The target is an HTH araC/xylS-type domain-containing protein.

Target sequence: MPEPLGERFAATREWALRRLGEPLTLEALARHAAVSPRTFSRRFLDDTGYTPMQWVMRARVDSARELLERSRRSVEQIAADVGLGTGANLRLHFQRILGTTPSEYRRTFARGEEP

Starting antibody Fv, numbered sequentially along each chain: VH: EVQLQQSGPELVQPGASVKISCKTSGYNITIYAMHWVKQSHGKSLEWIGGISPMLGKTSYKQSFKDKATLTVDKSSSTAYMELNSLTSEDSAVYYCATGLFEYWGQGTLVTVSA VL: DILLTQSPAILSVSPGERVSFSCRASQSVDDYLHWFQQRINGSPRLLIEYASTLQSGIPSRFSGSGSGTDFTLTINSVESEDIADYYCQQTGTWRITFGSGTKLEIK

Computed backbone of the complex, before any changes:
Amino acid sequence: MPEPLGERFAATREWALRRLGEPLTLEALARHAAVSPRTFSRRFLDDTGYTPMQWVMRARVDSARELLERSRRSVEQIAADVGLGTGANLRLHFQRILGTTPSEYRRTFARGEEP
Amino acid sequence: EVQLQQSGPELVQPGASVKISCKTSGYNITIYAMHWVKQSHGKSLEWIGGISPMLGKTSYKQSFKDKATLTVDKSSSTAYMELNSLTSEDSAVYYCATGLFEYWGQGTLVTVSA
Amino acid sequence: DILLTQSPAILSVSPGERVSFSCRASQSVDDYLHWFQQRINGSPRLLIEYASTLQSGIPSRFSGSGSGTDFTLTINSVESEDIADYYCQQTGTWRITFGSGTKLEIK
């Protein structure tokens, strides 16, 4: 089991999850948590196993995955909604993390096919 | 700097199993996908499958579903592929690669001989 | 599965010549088509991603074009270090496939 997530930054993580469609910089996260960026990065990594920006990217890709399952929004619209800008950028990070494309993921999910 | 270091060559008998390791550095294997590719001598590249640690899922080319098993050990940052019931047709070089195929391991030669 | 057909199987050219590699997909893969170089005894090396995007560190003499089903990799002035096998790959479906390869020889 990974170490339990630290409660220090739970409020900041919830704050960020509601704002994935907006710019989320290390500085903004640290400011919300009321610590320096260096302290935030170190403690966030200790607590979660991810750097803050890795965590944000993971959260954005996961949000895109849910929208692909639960909506008919285009890949371009989803990219904008989750803060990844363009369909090209969503496709890059989605494939890097999940090993498939957004369009293929939606198609296999809709048909109940095994990827 | 991303590096993928694979385990050394294997000489095995038909019917045996082999487990190939791919140790990563500079690549967060707890988030990012990994792929495995087969290359038989003098032939093209063949995708075996991939693993997404985020989803906890593996995907395989149909012909490899009963041949290969992909796993990840997050604590050692190492991906593994196990090949079972080896035959001479499994003799090949096997590669691990990153999710976008931008970095590849050096390859592991598996030779199956009677 | 999507079949990628590369032609010709062997290209033999003189240093400094322009050479083009062809890859044809059995169905549209949009721009999810990538090119790799593999030198003898080496691992595959990504050259071009998404049909036309040159990877960092790859010489500018390499370029890619095409979309849908017909794709081309071009070396505008071949050098001796370009002796290798070249493969296309599609990632437009979850069952990733590679082309059969084209061997580049230098006269």

All structures and effects on binding described here were computed, and none was tested by experiment.

The first step changed heavy leucine 55 to alanine, and predicted binding was far weaker. The leucine, in CDR-H2, had rested against target Leu98; with alanine, the model could not place the antibody reliably. A methyl group was probably too short to cover that hydrophobic spot. The starting design remained the baseline.

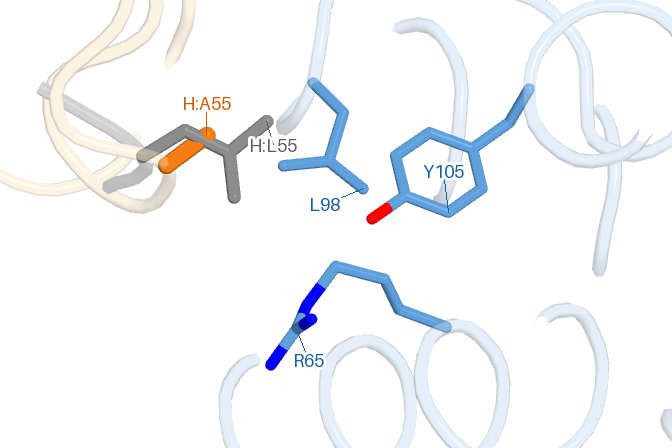
Heavy leucine 55 to alanine, with the old side chain in gray, the new one in orange, and target Arg65, Leu98 and Tyr105 in blue. Throughout, dashed lines are the polar contacts of just the one model drawn; the text goes by what most predictions agree on, which may be fewer bonds.

Next, heavy threonine 30 to tryptophan was paired with heavy histidine 35 to lysine, and the variant ranked far lower. The original CDR-H1 residues had only grazed target Tyr50 and Gly99, respectively. No dependable binding mode emerged, so there were no new contacts to interpret. The bulky indole or a charge at the usually buried heavy position 35 could have been responsible, and neither was kept.

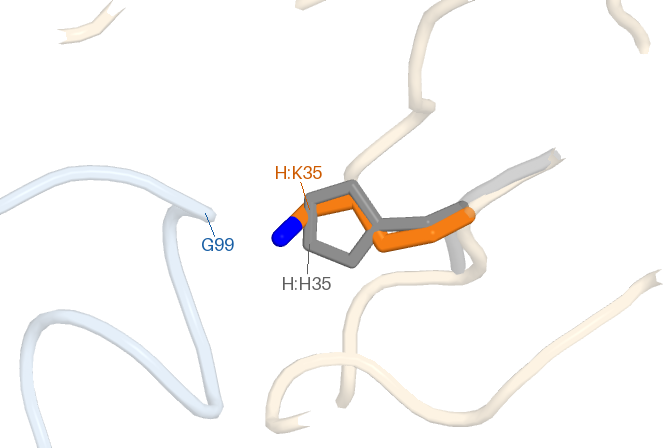
Heavy histidine 35 to lysine near target Gly99, with the variant superimposed on the baseline pose.

The third step combined heavy glycine 99 to histidine with light tryptophan 94 to phenylalanine. By the model, this design was much less likely to bind, and it was dropped. The glycine, in CDR-H3, had lain just within reach of target Gln95 and Arg96, while the tryptophan, in CDR-L3, had covered target Glu104 and Pro115. The variant's placement was uncertain; crowding by histidine and loss of aromatic surface were both plausible causes.

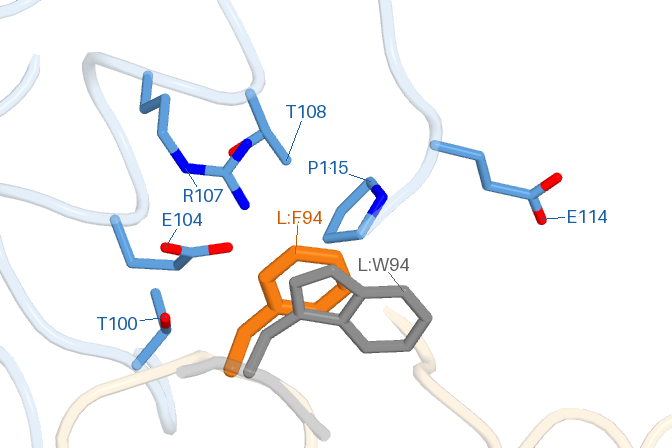
Light tryptophan 94 to phenylalanine, overlaid on the baseline pose beside target Thr100, Glu104, Thr108 and Pro115.

Changing light tyrosine 50 to glutamate was expected to reduce affinity. This CDR-L2 ring had leaned on target Arg91, whereas glutamate made only glancing contact with target Arg91 and Gln95. An acid beside an arginine might have formed a salt bridge, but none appeared, so packing was apparently given up for little return. The tyrosine stayed.

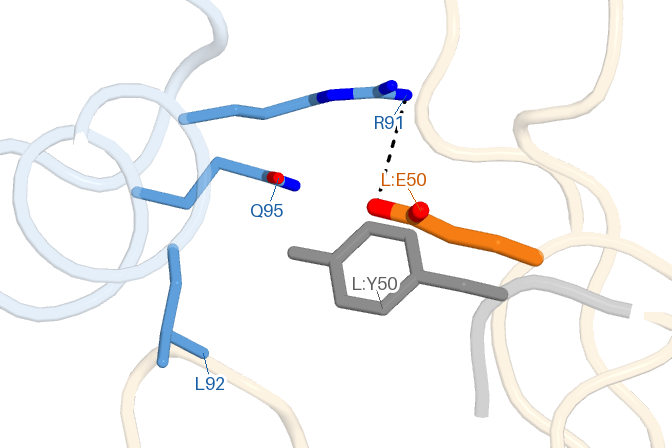
Light tyrosine 50 to glutamate, with target Arg91, Leu92 and Gln95.

Farther along CDR-L2, light glutamine 55 to leucine left predicted binding about the same. Neither side chain engaged the target consistently, which probably explained why exchanging a polar group for a hydrophobic one mattered so little. The replacement was not carried forward.

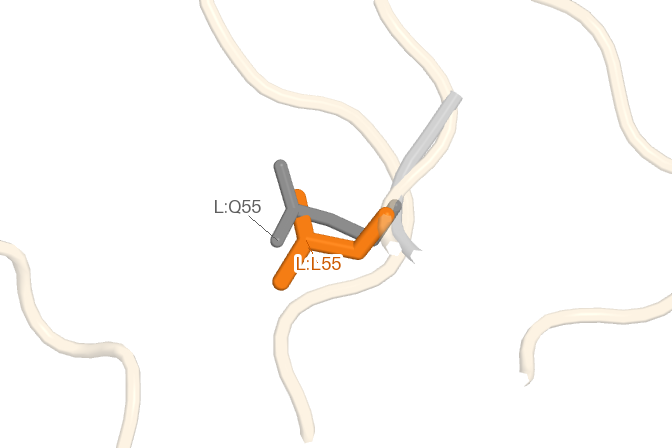
Light glutamine 55 to leucine, with no target residue near enough to be drawn.

The sixth step made two replacements, heavy isoleucine 31 to phenylalanine and light aspartate 31 to isoleucine, and the design ranked higher. In CDR-H1, phenylalanine lay against target Tyr50, Gln54 and Ile97, as isoleucine had. Nearby, heavy Asn28 gained a hydrogen bond to the target Gly49 backbone and contact with target Tyr50, to which heavy Thr30 now hydrogen-bonded. In CDR-L1, the new isoleucine made no lasting contact, and the aspartate's salt bridge to target Arg91 was gone. Light Tyr50 also left that arginine, and heavy Tyr32 left target Ile97. A better-seated CDR-H1 may have outweighed these losses, although neither replacement was tested alone. Both entered the baseline.

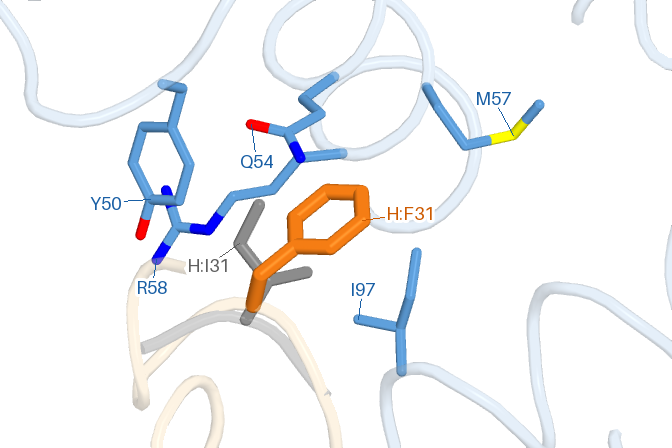
Heavy isoleucine 31 to phenylalanine among target Tyr50, Gln54, Met57, Arg58 and Ile97.

On that background, heavy alanine 33 to phenylalanine with heavy lysine 57 to glutamate made predicted binding much weaker. The alanine's backbone had hydrogen-bonded to the backbones of target Arg96 and Ile97. Phenylalanine reached target Leu98 and Gly99 but lost the bond to Ile97, and heavy Asn28 and Thr30 let go of target Tyr50. Heavy position 57 had no stable contact before or after. The ring may have pried CDR-H1 out of position, though the charge reversal could also have contributed. Both were discarded.

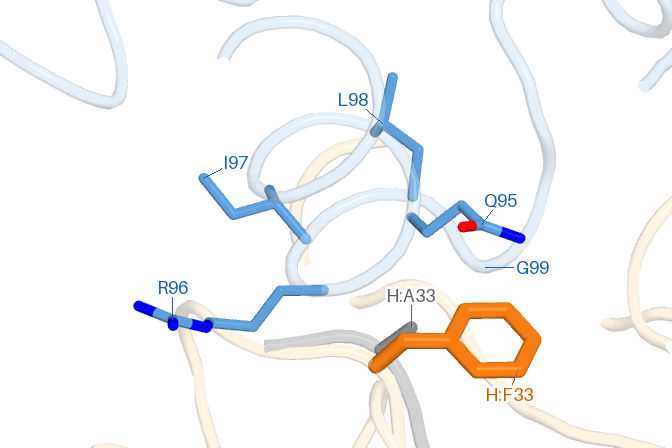
Heavy alanine 33 to phenylalanine along the target stretch from Gln95 to Gly99.

Heavy leucine 100 to aspartate, in CDR-H3, ranked far below the baseline. Leucine had nestled against target Leu92, Gln95 and Arg96, and the variant yielded no trustworthy complex. Despite the arginine's charge, this patch seemed to favor a nonpolar partner, since arginine and glutamine both offer methylene groups for packing and a carboxylate is costly to bury. Leucine was retained.

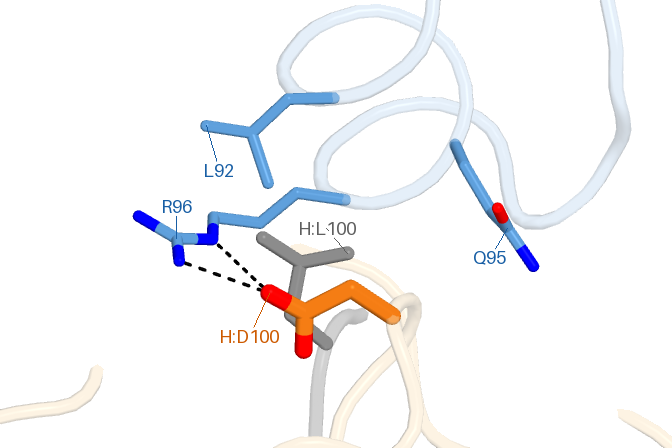
Heavy leucine 100 to aspartate, facing target Leu92, Gln95 and Arg96.

The ninth step, heavy serine 52 to threonine, was expected to enhance affinity. In the baseline, this CDR-H2 serine simply sat against target Leu98. Threonine preserved that contact and added a hydrogen bond to the same residue's backbone. Its extra methyl group probably helped hold the hydroxyl in a useful orientation. This design became the baseline.

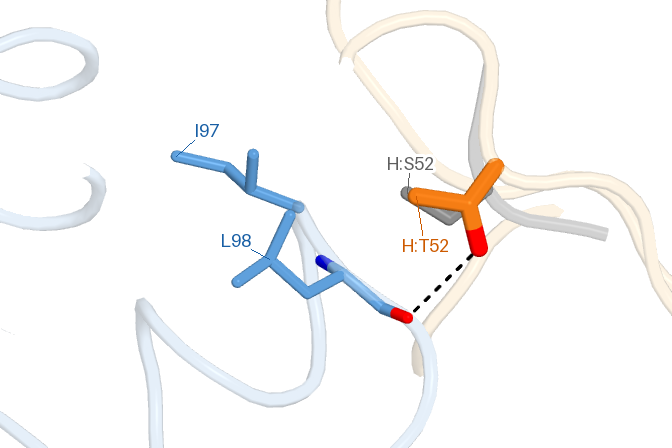
Heavy serine 52 to threonine beside target Ile97 and Leu98.

With light threonine 93 to asparagine, the antibody was less likely to bind, by the model. Threonine, in CDR-L3, had only brushed target Glu104, and asparagine made fuller contact with it. The contacts therefore did not explain the decline, and the baseline stood.

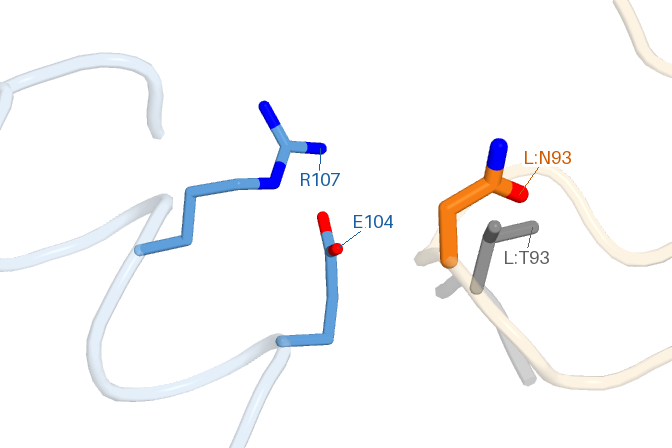
Light threonine 93 to asparagine near target Glu104 and Arg107.

Three light-chain replacements followed together: tyrosine 32 to arginine, tyrosine 50 to threonine and glycine 92 to glutamine. Predicted binding was weaker. Light Tyr32 had hydrogen-bonded to target Arg91 and lain against it and Thr101; arginine instead brought positive charge close to Arg91. Light Tyr50 had by now been contacting target Leu92 and hydrogen-bonding to Gln95, and threonine sustained neither interaction. Light position 92 stayed marginal. Repulsion and lost aromatic packing were both likely costs, and the set was rejected.

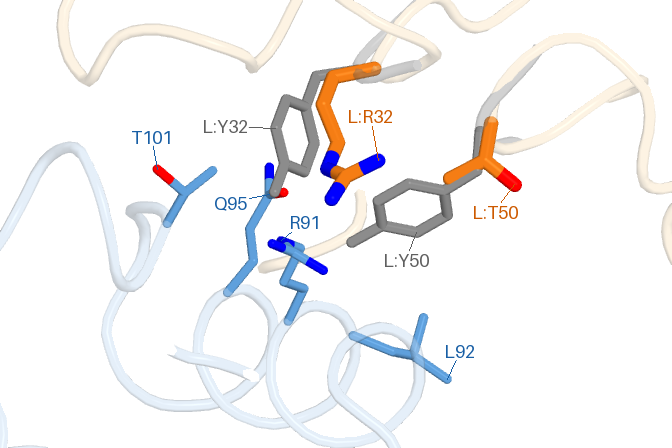
Light tyrosine 32 to arginine and light tyrosine 50 to threonine, with target Arg91, Leu92, Gln95 and Thr101.

The twelfth step joined heavy threonine 52 to aspartate, heavy serine 59 to threonine and light glycine 92 to arginine. It ranked roughly level with the baseline. In a shifted pose, aspartate traded the hydrogen bond to the target Leu98 backbone for a salt bridge with target Arg58, while heavy position 59 remained peripheral. The new arginine's backbone hydrogen-bonded to target Arg91, but their like charges sat close. Heavy Met54 moved from target Asp62 and Leu98 toward Met1 and Pro2. Gains and losses apparently cancelled, and nothing was adopted.

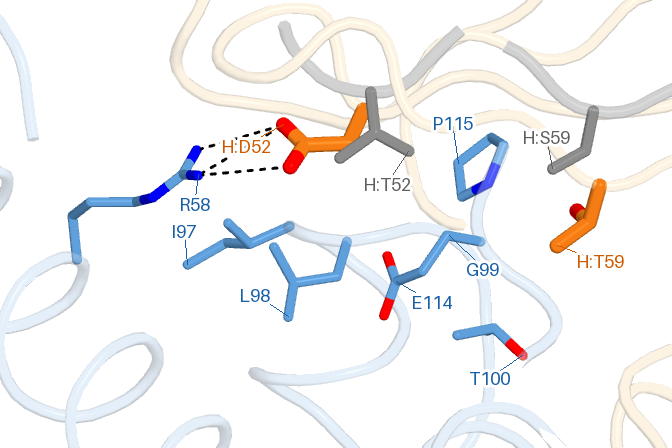
Heavy threonine 52 to aspartate and heavy serine 59 to threonine, with target Arg58, Leu98, Thr100 and Pro115.

Heavy threonine 58 to lysine together with light tryptophan 94 to asparagine was expected to reduce affinity sharply. Heavy position 58 had no persistent target contact in either form. Asparagine still met target Glu104 and Pro115 and added a hydrogen bond to target Thr100, but it offered much less surface than an indole. Across the interface, heavy Asn28 and Thr30 lost their hold on target Gly49 and Tyr50. Either loss might have outweighed the contacts gained elsewhere, and the pair was set aside.

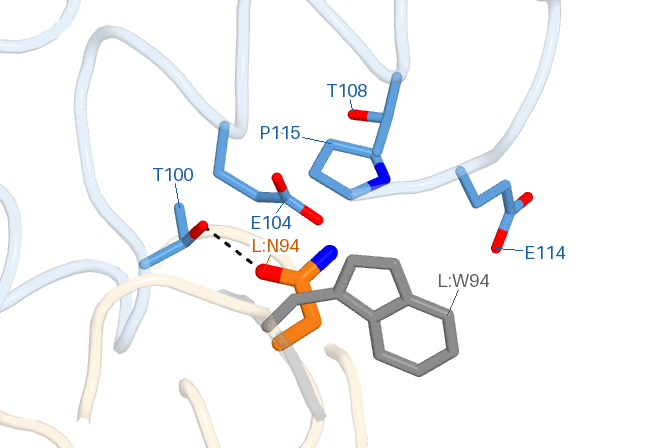
Light tryptophan 94 to asparagine beside target Thr100, Glu104, Thr108 and Pro115.

The next step changed heavy methionine 54 to aspartate, heavy leucine 55 to isoleucine and heavy leucine 100 to asparagine, and the result ranked lower. Methionine had spread across target Arg58, Asp62, Ile97 and Leu98. Of these, aspartate kept only Arg58, forming a salt bridge, and it also hydrogen-bonded to the target Met1 backbone. Isoleucine lost the leucine's contacts with target Arg65 and Leu98, while asparagine retained target Arg96 but not Leu92 or Gln95. The new polar bonds seemingly could not repay the lost packing, so the baseline held.

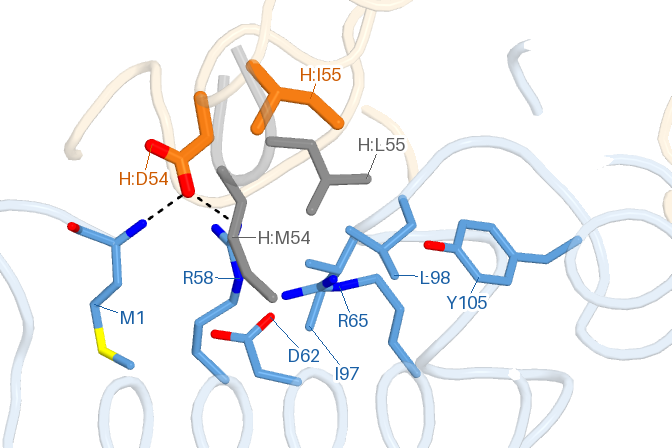
Heavy methionine 54 to aspartate and heavy leucine 55 to isoleucine, with target Met1, Arg58, Asp62, Arg65 and Leu98.

Heavy lysine 57 to leucine, light threonine 93 to asparagine and light isoleucine 96 to valine then came together, and predicted binding was stronger. Unlike lysine, the CDR-H2 leucine settled on target Pro115, a natural partner for a nonpolar side chain. Asparagine again pressed against target Glu104, and light position 96 remained without a regular target contact. Light Tyr32 gained packing with target Gln95, light Thr91 added a backbone hydrogen bond to it, and light Trp94 reached target Thr100. Because the asparagine alone had ranked lower, the benefit presumably came from one or both companions, or from the combination. All three joined the baseline.

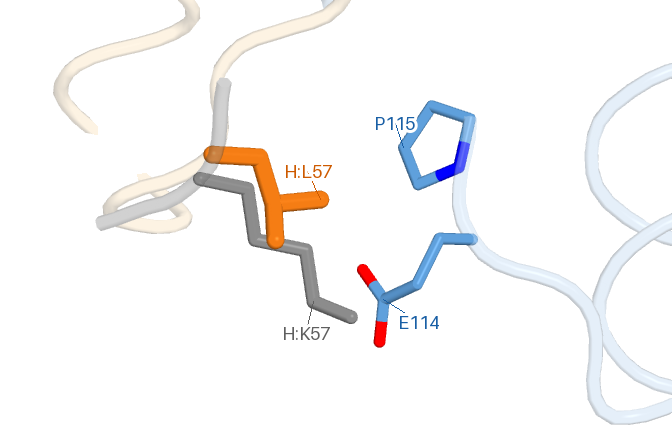
Heavy lysine 57 to leucine near target Glu114 and Pro115.

Light asparagine 93 to histidine with light tryptophan 94 to valine made the design far less likely to bind, by the model. Tryptophan had spanned target Thr100, Glu104 and Pro115 and hydrogen-bonded to Thr108, whereas valine scarcely reached Glu104. Histidine only skimmed target Glu104 and Arg107, and heavy Leu57 came away from target Pro115. Removing the indole probably loosened this whole edge, although the histidine's share could not be separated. Neither replacement was kept.

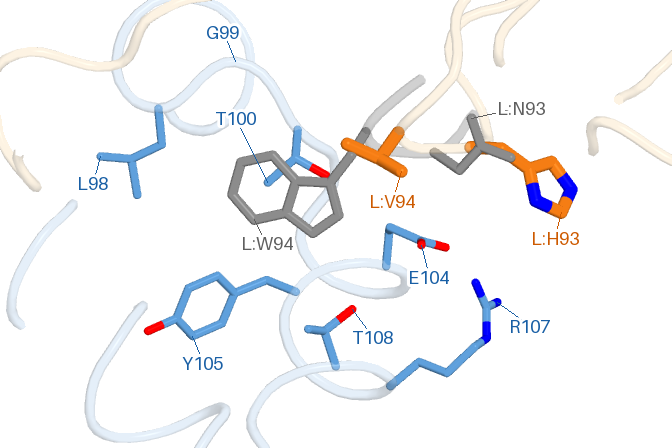
Light tryptophan 94 to valine and light asparagine 93 to histidine, with target Thr100, Glu104, Arg107 and Thr108.

The best design came from the fifteenth step and carried heavy Phe31, Thr52 and Leu57 with light Ile31, Asn93 and Val96. It ranked far higher than the start, and its interface was predicted with confidence.

Its sequence: VH: EVQLQQSGPELVQPGASVKISCKTSGYNITFYAMHWVKQSHGKSLEWIGGITPMLGLTSYKQSFKDKATLTVDKSSSTAYMELNSLTSEDSAVYYCATGLFEYWGQGTLVTVSA VL: DILLTQSPAILSVSPGERVSFSCRASQSVDIYLHWFQQRINGSPRLLIEYASTLQSGIPSRFSGSGSGTDFTLTINSVESEDIADYYCQQTGNWRVTFGSGTKLEIK

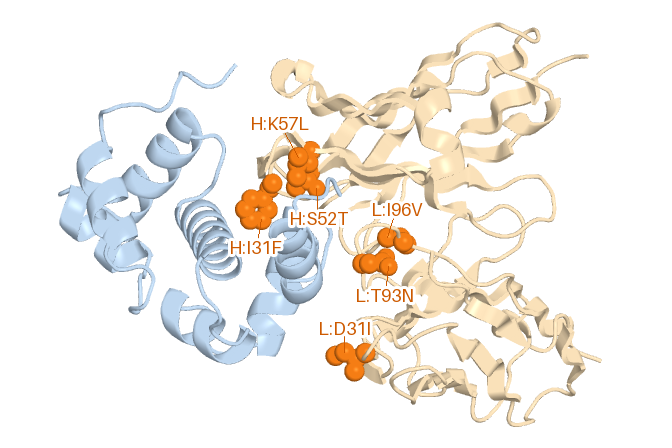
The whole final complex, with the target in pale blue, the antibody in pale orange and the side chains that differ from the start as orange spheres.

Overall, the predictions favored a binder that gripped target Arg91 through Leu98 with nonpolar packing and well-placed hydrogen bonds. On the heavy chain, that meant a small residue at 33 for backbone pairing, threonine at 52, and hydrophobic Met54, Leu55 and Leu100, with Glu102 balancing target Arg96. Single replacements supported Thr52, Leu55 and Leu100 most directly. At the edges, heavy Asn28, Thr30 and Phe31 held target Tyr50, and heavy Leu57 covered target Pro115.

On the light chain, the predictions favored tyrosines at 32 and 50 and a hydrogen-bonding Thr91 around target Gln95, plus a large aromatic at 94. Every variant lacking light Trp94 ranked far lower, though each carried another replacement. The changes to avoid, by the model, were shortening these packing residues, crowding the backbone pairing, and giving up hydrophobic contact for an acid merely because a target arginine lay nearby.